# Substitution series for a nanobody against a LytTR-type domain

The target is an HTH LytTR-type domain-containing protein from Bacteroidales.

Target sequence: MKQLLIIQNGSTEMMRLAFDEILYIRSDGNYCVMTLSNGEEIQLWMSLKAITELIDQQMRQQEIVFVRVGKQYVLNLHYISRIDTKKDQLSLWRKELSQKIVLDSISHKALQLLEEGIK

Starting nanobody (the binder, numbered sequentially): EVQLVESGGGLVQPGRSLTLSCAASGFNVRFNIMGWYRQAPGKQRELVALIRLGLILYADSVKGRFTISRDNAKNSIYLQMNSLRPEDTALYYCAKSRRGTINLDNFVFDYWGQGTQVTVSS

Here is the predicted structure of the unmutated complex.
Amino acid sequence: MKQLLIIQNGSTEMMRLAFDEILYIRSDGNYCVMTLSNGEEIQLWMSLKAITELIDQQMRQQEIVFVRVGKQYVLNLHYISRIDTKKDQLSLWRKELSQKIVLDSISHKALQLLEEGIK
Amino acid sequence: EVQLVESGGGLVQPGRSLTLSCAASGFNVRFNIMGWYRQAPGKQRELVALIRLGLILYADSVKGRFTISRDNAKNSIYLQMNSLRPEDTALYYCAKSRRGTINLDNFVFDYWGQGTQVTVSS
Repeated sequence: MKQLLIIQNGSTEMMRLAFDEILYIRSDGNYCVMTLSNGEEIQLWMSLKAITELIDQQMRQQEIVFVRVGKQYVLNLHYISRIDTKKDQLSLWRKELSQKIVLDSISHKALQLLEEGIK
Repeated sequence: EVQLVESGGGLVQPGRSLTLSCAASGFNVRFNIMGWYRQAPGKQRELVALIRLGLILYADSVKGRFTISRDNAKNSIYLQMNSLRPEDTALYYCAKSRRGTINLDNFVFDYWGQGTQVTVSS
């Protein structure tokens, strides 16, 4: 059954998002920033660990695959468009974005696992 | 109730092949993170292979020799083990994670089968 991710963001904001609208989530200190497939960024008043646990609690029978990479990122696997193991960079893209998003600070081993494993 | 039942282990000579099977019940393998682990005597349990829709991962020691696969109709996963070596000798476990997110730095599995023994000796 397809469902929405329900986020209580701090004390004053509730959000409902389809899992496939999430492009990636990045750490920003003790908090994180979620980027949606349309390029909108949402500040989450929780850690990357906390939002990851929320996703784990709520995701049921979904074809969407999220991958946590180090302490910096949670990526939607579907939107990975390029992996460069020489520069240790990973790119995300979706048609609603005007430009691709390039991520660094990802370990060489994590990039190798993704490059070899994505089907 | 989640259940995982492994089969297909045995004694084989180096260079031969073996297929392990894991029949799952209580959940759909299609929508879940599944894996094969192994544990040799005196060693810690280690990931051999992981399968999720859109992602398949292997331990470096088995790449090119082992293939994980899934049969959604039989609700089962398999491990095809080719070119077996004595160091592949271990108790092989089927595993399932409760997670919706795959952590590339720390694979977390929560449900385990009883294991099936694979022994490779000349």

All structures and binding effects described here are computed predictions, not measurements.

Variant 1. Leu104 to Phe and Asp105 to Ile alter the binder's CDR3. Leu104 rests against target Val67, Ala110 and Leu114 and pairs its backbone with that of Arg68, while binder Asp105 hydrogen-bonds to the backbone of target Gly70. The predicted hold on the target becomes far looser, and the starting design remains the baseline. No reliable pose emerges, so crowding by the ring and loss of the hydrogen bond are only possible causes.

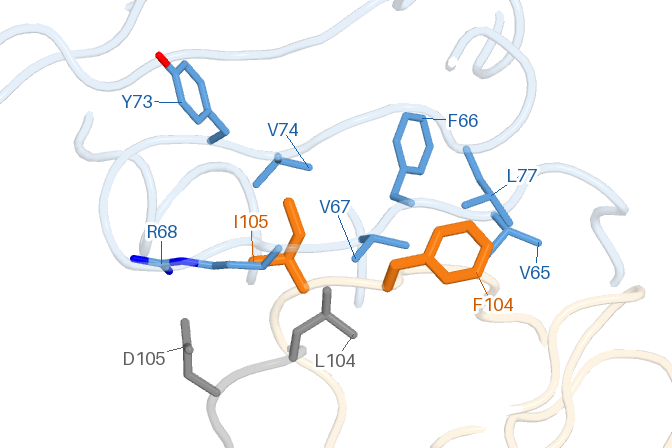
Leu104 to Phe and Asp105 to Ile, overlaid on the baseline pose near target Val67 and Arg68, with old side chains gray, new ones orange and target residues blue. In every panel, a dashed line is a polar contact in that particular model; only those that persist from model to model count as bonds in the text.

Variant 2. Leu104 to Trp changes only the side chain lying against target Val67, Ala110 and Leu114. It is predicted to destabilize the complex greatly and is dropped. The binder cannot be placed with confidence, which suggests that this hydrophobic patch suits leucine but not a bulky aromatic ring.

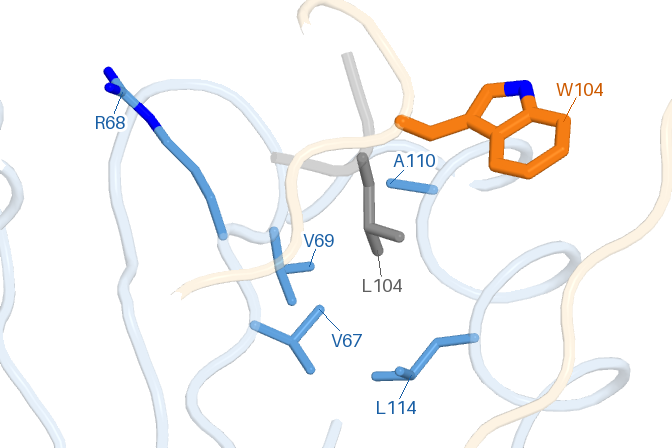
Leu104 to Trp, with target Val67, Ala110 and Leu114.

Variant 3. Thr101 to Gln replaces a CDR3 residue that contacts target Thr52, Phe66, Val67 and Arg68 and hydrogen-bonds to Asp56 through both backbone and side chain. In predicted binding it loses heavily to the baseline, which stands. No dependable pose is available, but glutamine is plausibly too long and polar for this site.

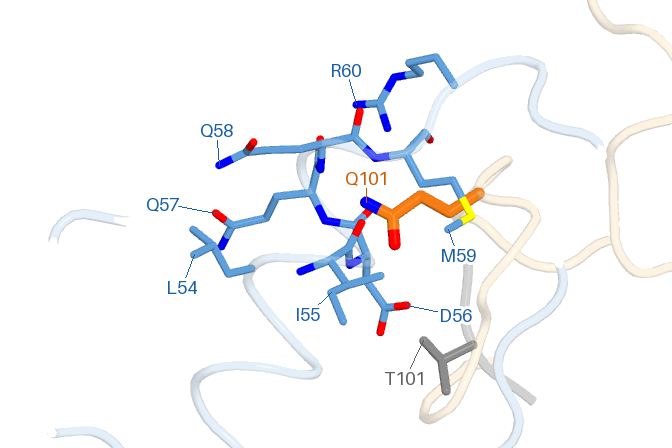
Thr101 to Gln, overlaid on the baseline pose near target Ile55, Asp56 and Met59.

Variant 4. Gly54 to Glu in CDR2 accompanies Asn103 to Asp in CDR3. The glycine shares a backbone hydrogen bond with target Lys119, and the asparagine lies against target Arg68. Predicted affinity increases, and this variant becomes the baseline. Glu54 trades the backbone bond for contact with target Leu77 and a hydrogen bond to His78. Nearby, binder Leu53 gains target Ile64 and Val65, and binder Leu55 shifts from target Ile118 to Leu77. Asp103 stays against target Arg68, whose charge it may complement. Either substitution could supply the gain.

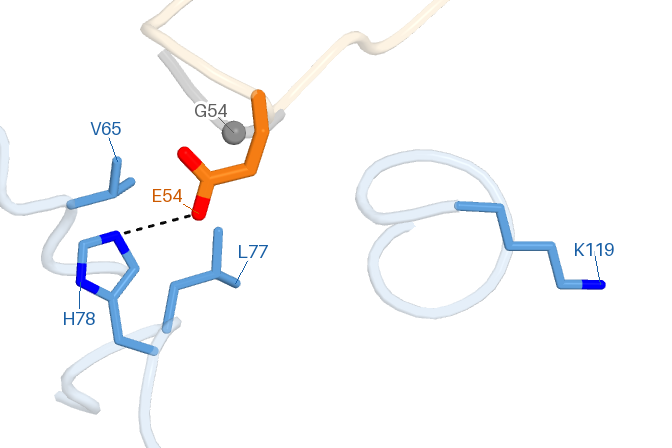
Gly54 to Glu, with target Leu77, His78 and Lys119.

Variant 5. Leu57 to Phe enlarges a CDR2 side chain that touches Leu113 on a target helix. The modelled hold is looser, and the baseline is kept. Phe57 reaches target Gly117 as well, and binder Phe31 gains target Gln62. However, binder Leu53 loses target Ile64, and a salt bridge from binder Asp60 to target Lys109 disappears. The ring may nudge the binder away from these contacts.

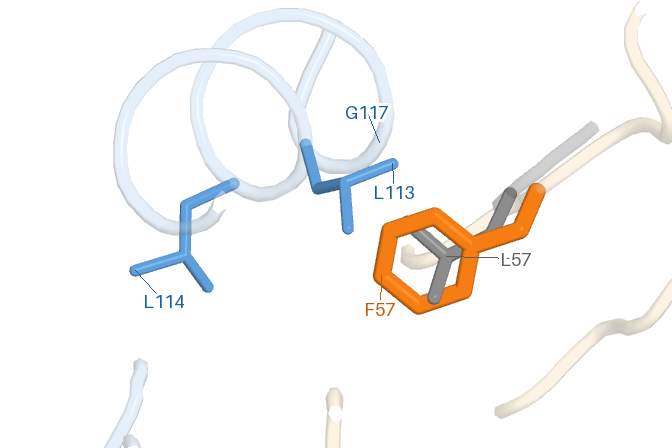
Leu57 to Phe, with target Leu113, Leu114 and Gly117.

Variant 6. Phe31 to His in CDR1 is paired with Leu104 to Asp. The phenylalanine lies against target Gln61 and Glu63, and the leucine meets target Ala110 and Leu114 while its backbone bonds to Arg68. The computed outcome is a much less stable complex, so neither is retained. No trustworthy pose results. A charge placed against a hydrophobic patch is the likelier cause, although this variant does not separate the two substitutions.

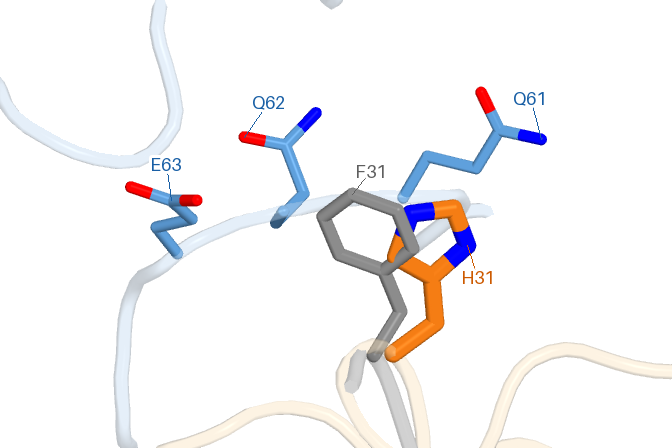
Phe31 to His, overlaid on the baseline pose near target Gln61, Gln62 and Glu63.

Variant 7. Thr101 to Val swaps a hydroxyl for a methyl group amid target Thr52, Phe66, Val67 and Arg68, where threonine also hydrogen-bonds to Asp56. The variant wins on predicted binding and becomes the baseline. Val101 gives up the side-chain hydrogen bond, keeps the backbone one and the packing, and adds target Ile55. Binder Leu55 also gains target Val65. The site appears to value nonpolar packing by a threonine-sized residue above the hydroxyl's bond.

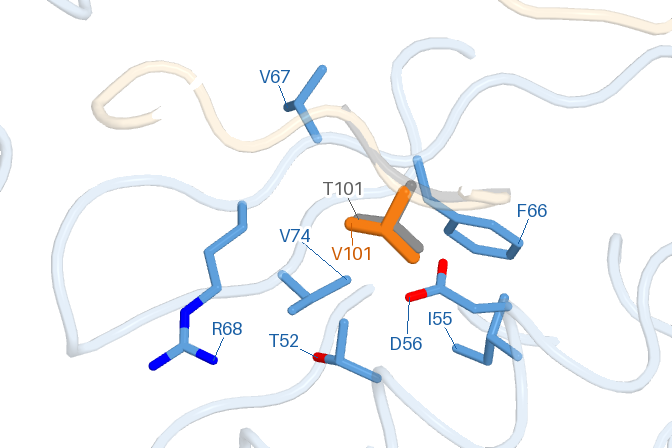
Thr101 to Val, with target Thr52, Ile55, Asp56 and Phe66.

Variant 8. Arg99 to Gln and Val101 to Leu change a residue salt-bridged to target Asp56 and the valine seated by target Ile55 and Phe66. Computed affinity decreases, and the baseline stands. Gln99 only grazes target Asp56, Leu101 loses target Ile55 and Val67, and binder Leu55 loses target Val65. Leucine probably fits less well than the compact, β-branched valine, though the missing charge may contribute.

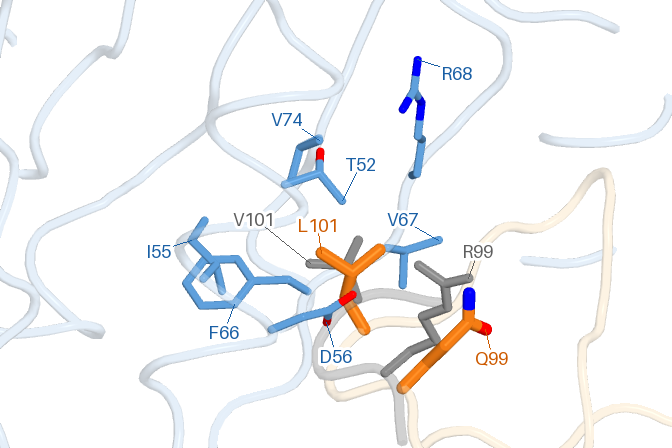
Val101 to Leu and Arg99 to Gln, with target Ile55, Asp56, Phe66 and Val67.

Variant 9. Arg30 to Asn replaces a CDR1 residue salt-bridged to target Glu63. The predicted hold is neither tighter nor looser, and arginine stays. Asn30 scarcely reaches the glutamate, so the bridge seems to contribute little, as is common for ion pairs exposed to water.

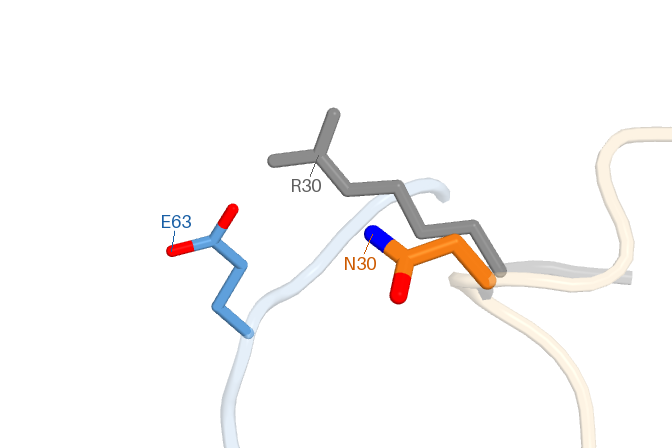
Arg30 to Asn, with target Glu63.

Variant 10. Ile102 to Val shortens a CDR3 residue whose backbone pairs with the target strand at Phe66 and Arg68. Modelled stability is essentially unchanged, and the substitution is not adopted. Val102 keeps the same pairing, presumably because it depends on the main chain and both residues favor strand geometry.

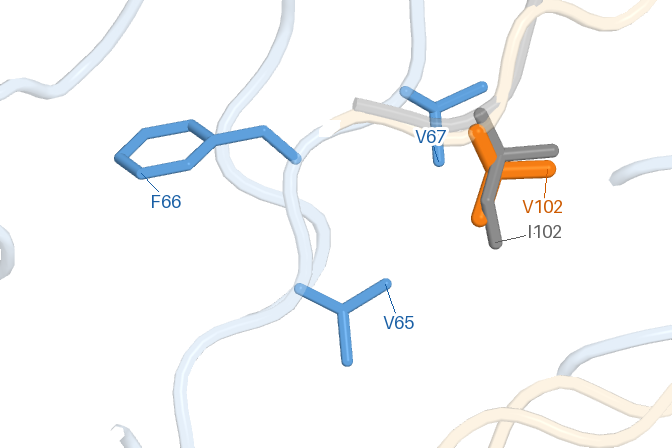
Ile102 to Val, with target Val65, Phe66 and Val67.

Variant 11. Arg52 to Ala and Leu55 to Arg both fall in CDR2. Arg52 hydrogen-bonds to the backbone of target Gln62 and Ile64 and touches Val65, while binder Leu55 contacts target Val65, Leu77 and Gly117. The pair is a heavy loss for predicted binding and is discarded. The binder adopts a different pose, in which Ala52 has no consistent contact and Arg55 merely brushes target Leu113. Removing the hydrogen bonds, adding charge to a nonpolar contact, or both could be responsible.

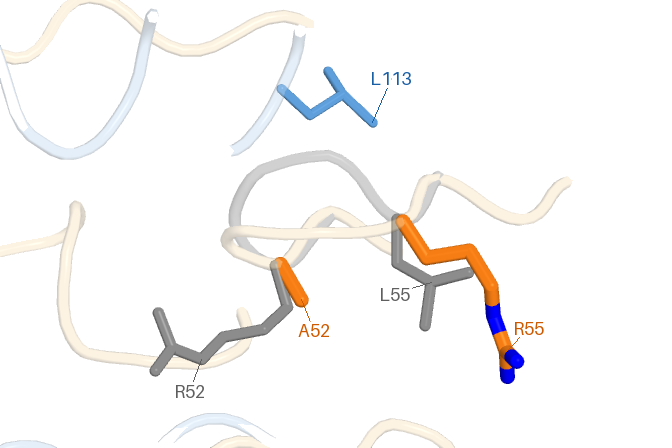
Leu55 to Arg and Arg52 to Ala, with target Leu113 and the baseline binder overlaid on the new pose.

Variant 12. Glu54 to Pro is combined with Gly100 to Lys. In the current baseline the glutamate only skims target Val65, Leu77, Gly117 and Ile118, and the glycine's backbone bonds to target Asp56. Predicted affinity rises, and both substitutions enter the baseline. Pro54 sits against target Leu77 and His78 and restores the backbone bond to Lys119. Lys100 keeps its backbone bond and lies along target Asp56 and Met59. Binder Ile56 gains target Lys119, whereas binder Leu53 and Leu55 lose target Val65, and the former also loses target Glu63. Proline may stiffen CDR2 and lysine may suit its acidic neighbor, but their contributions are not separated.

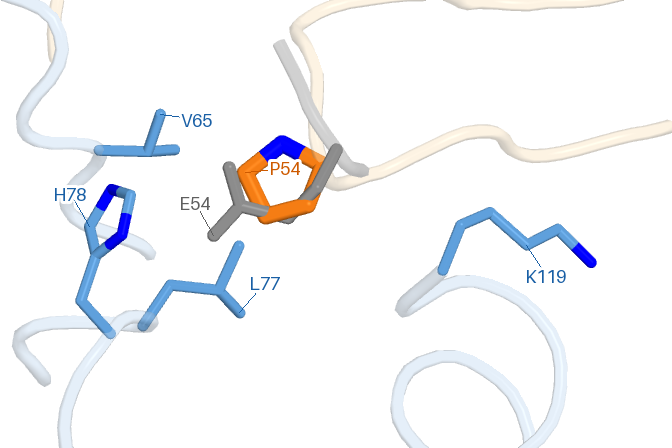
Glu54 to Pro, with target Leu77, His78 and Lys119.

Variant 13. Ile102 to Val recurs on the new baseline, where isoleucine still pairs with the backbone of target Phe66 and Arg68. The expected hold is about the same, so isoleucine remains. The pairing persists, while binder Pro54 and Ile56 lose their contacts with target Lys119, suggesting that this terminal residue matters little.

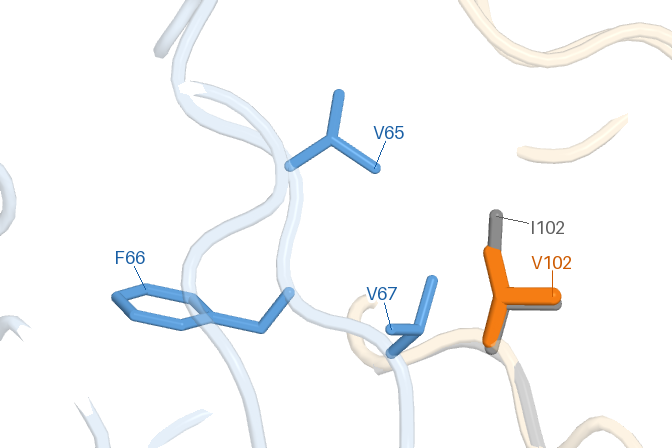
Ile102 to Val, beside target Val65, Phe66 and Val67.

Variant 14. Pro54 to Tyr replaces the residue contacting target Leu77, His78 and Lys119. The complex is predicted to be about as stable, and proline is kept. Tyr54 lies against target Val65 and Leu77 and hydrogen-bonds to the backbone of His78. Binder Leu53 and Leu55 regain target Val65, while binder Phe31 loses target Glu63 and binder Ile56 loses target Lys119. These exchanges apparently balance, so proline's rigidity does not seem essential.

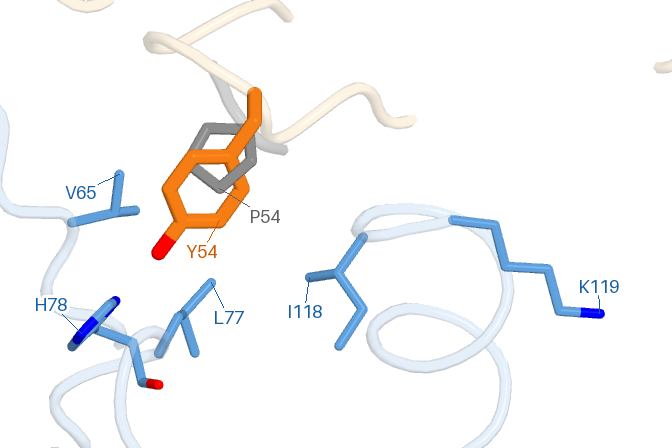
Pro54 to Tyr, with target Val65, Leu77 and His78.

Variant 15. Leu55 to Arg is paired with Lys100 to Arg. The leucine touches target Gly117 and Ile118, and the lysine touches target Asp56 and Met59. The variant falls far behind in predicted binding and is dropped. Arg100 keeps the lysine's contacts, adding target Arg60 and a hydrogen bond to the backbone of Met59. Arg55 contacts target Leu77 and Gly117, while binder Pro54 loses target Leu77 and Lys119. Since variant 11 also carries Arg55, charge at this nonpolar contact is the leading suspect, though neither variant isolates it.

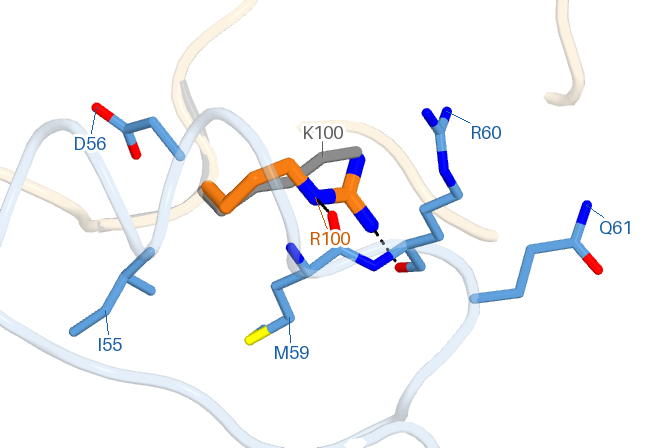
Lys100 to Arg, with target Asp56, Met59 and Arg60.

Variant 16. Arg52 to Lys accompanies Ile102 to Val. The arginine bonds to the backbone of target Gln62 and Ile64 and touches Val65, and the isoleucine pairs with target Phe66 and Arg68. Predicted affinity is maintained, and the baseline is unchanged. Lys52 keeps target Ile64 and Val65 but not Gln62, Val102 keeps the strand pairing, and binder Pro54 loses target His78 and Lys119. Another long, basic side chain appears adequate at position 52.

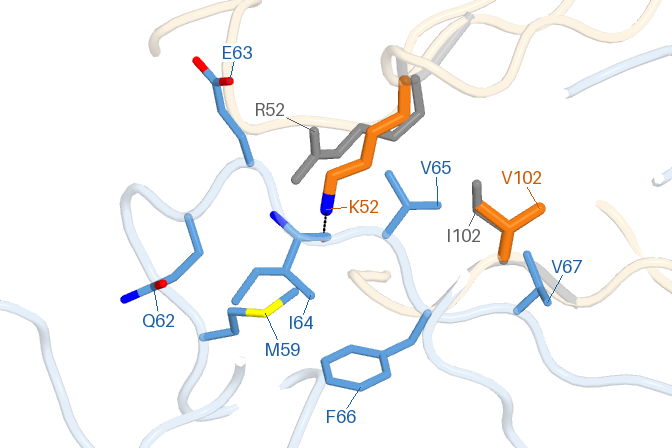
Arg52 to Lys and Ile102 to Val, with target Gln62, Ile64, Val65 and Phe66.

Variant 17. Phe31 to His is combined with Arg99 to Asn. The phenylalanine lies along target Gln61, Gln62 and Glu63, and the arginine against target Asp56. The computed hold is neither tighter nor looser, and neither substitution is adopted. His31 keeps target Gln61 and Gln62 and hydrogen-bonds to Glu63, and binder Asn99 still touches target Asp56. Binder Ile102 gains target Val67, while binder Lys100 approaches the like charge of target Arg60. The tolerance of histidine here further implicates Leu104 to Asp in variant 6.

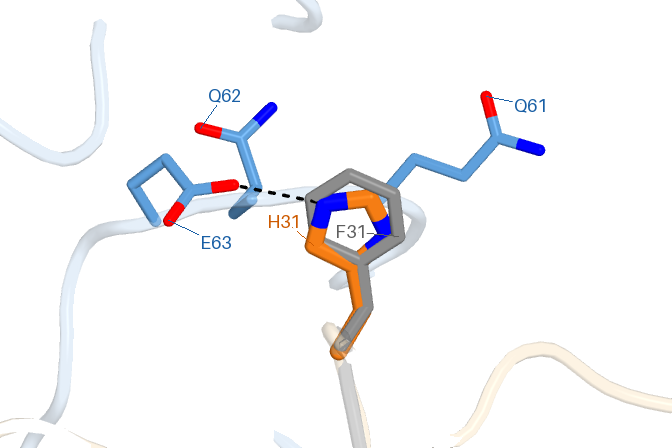
Phe31 to His, with target Gln61, Gln62 and Glu63.

The best design overall is variant 12, which has a confidently modelled interface and is predicted to bind far better than the start. Its net substitutions are Gly54 to Pro, Gly100 to Lys, Thr101 to Val and Asn103 to Asp.

Final sequence: EVQLVESGGGLVQPGRSLTLSCAASGFNVRFNIMGWYRQAPGKQRELVALIRLPLILYADSVKGRFTISRDNAKNSIYLQMNSLRPEDTALYYCAKSRRKVIDLDNFVFDYWGQGTQVTVSS

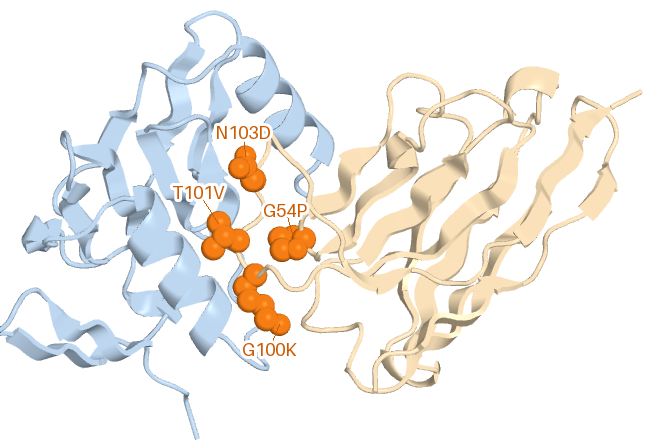
The final complex, with the target pale blue, the binder pale orange and side chains that differ from the start as orange spheres.

The predictions favor a binder whose CDR3 backbone, at positions 102 and 104, pairs with the target strand from Phe66 to Arg68, supported by well-fitted aliphatic side chains. Valine suits position 101, beside target Ile55 and Phe66, and leucine suits 104, against target Ala110 and Leu114. In CDR2 they favor arginine or lysine at 52, leucine at 55 and 57, and proline or tyrosine at 54 to meet target Leu77. Binder Lys100 and Asp103 face opposite charges on the target, although neither is tested alone, and positions 30, 31, 99 and 102 tolerate some change. The predictions disfavor glutamine and probably leucine at 101, aromatic rings and probably aspartate at 104, phenylalanine at 57, and probably arginine at 55.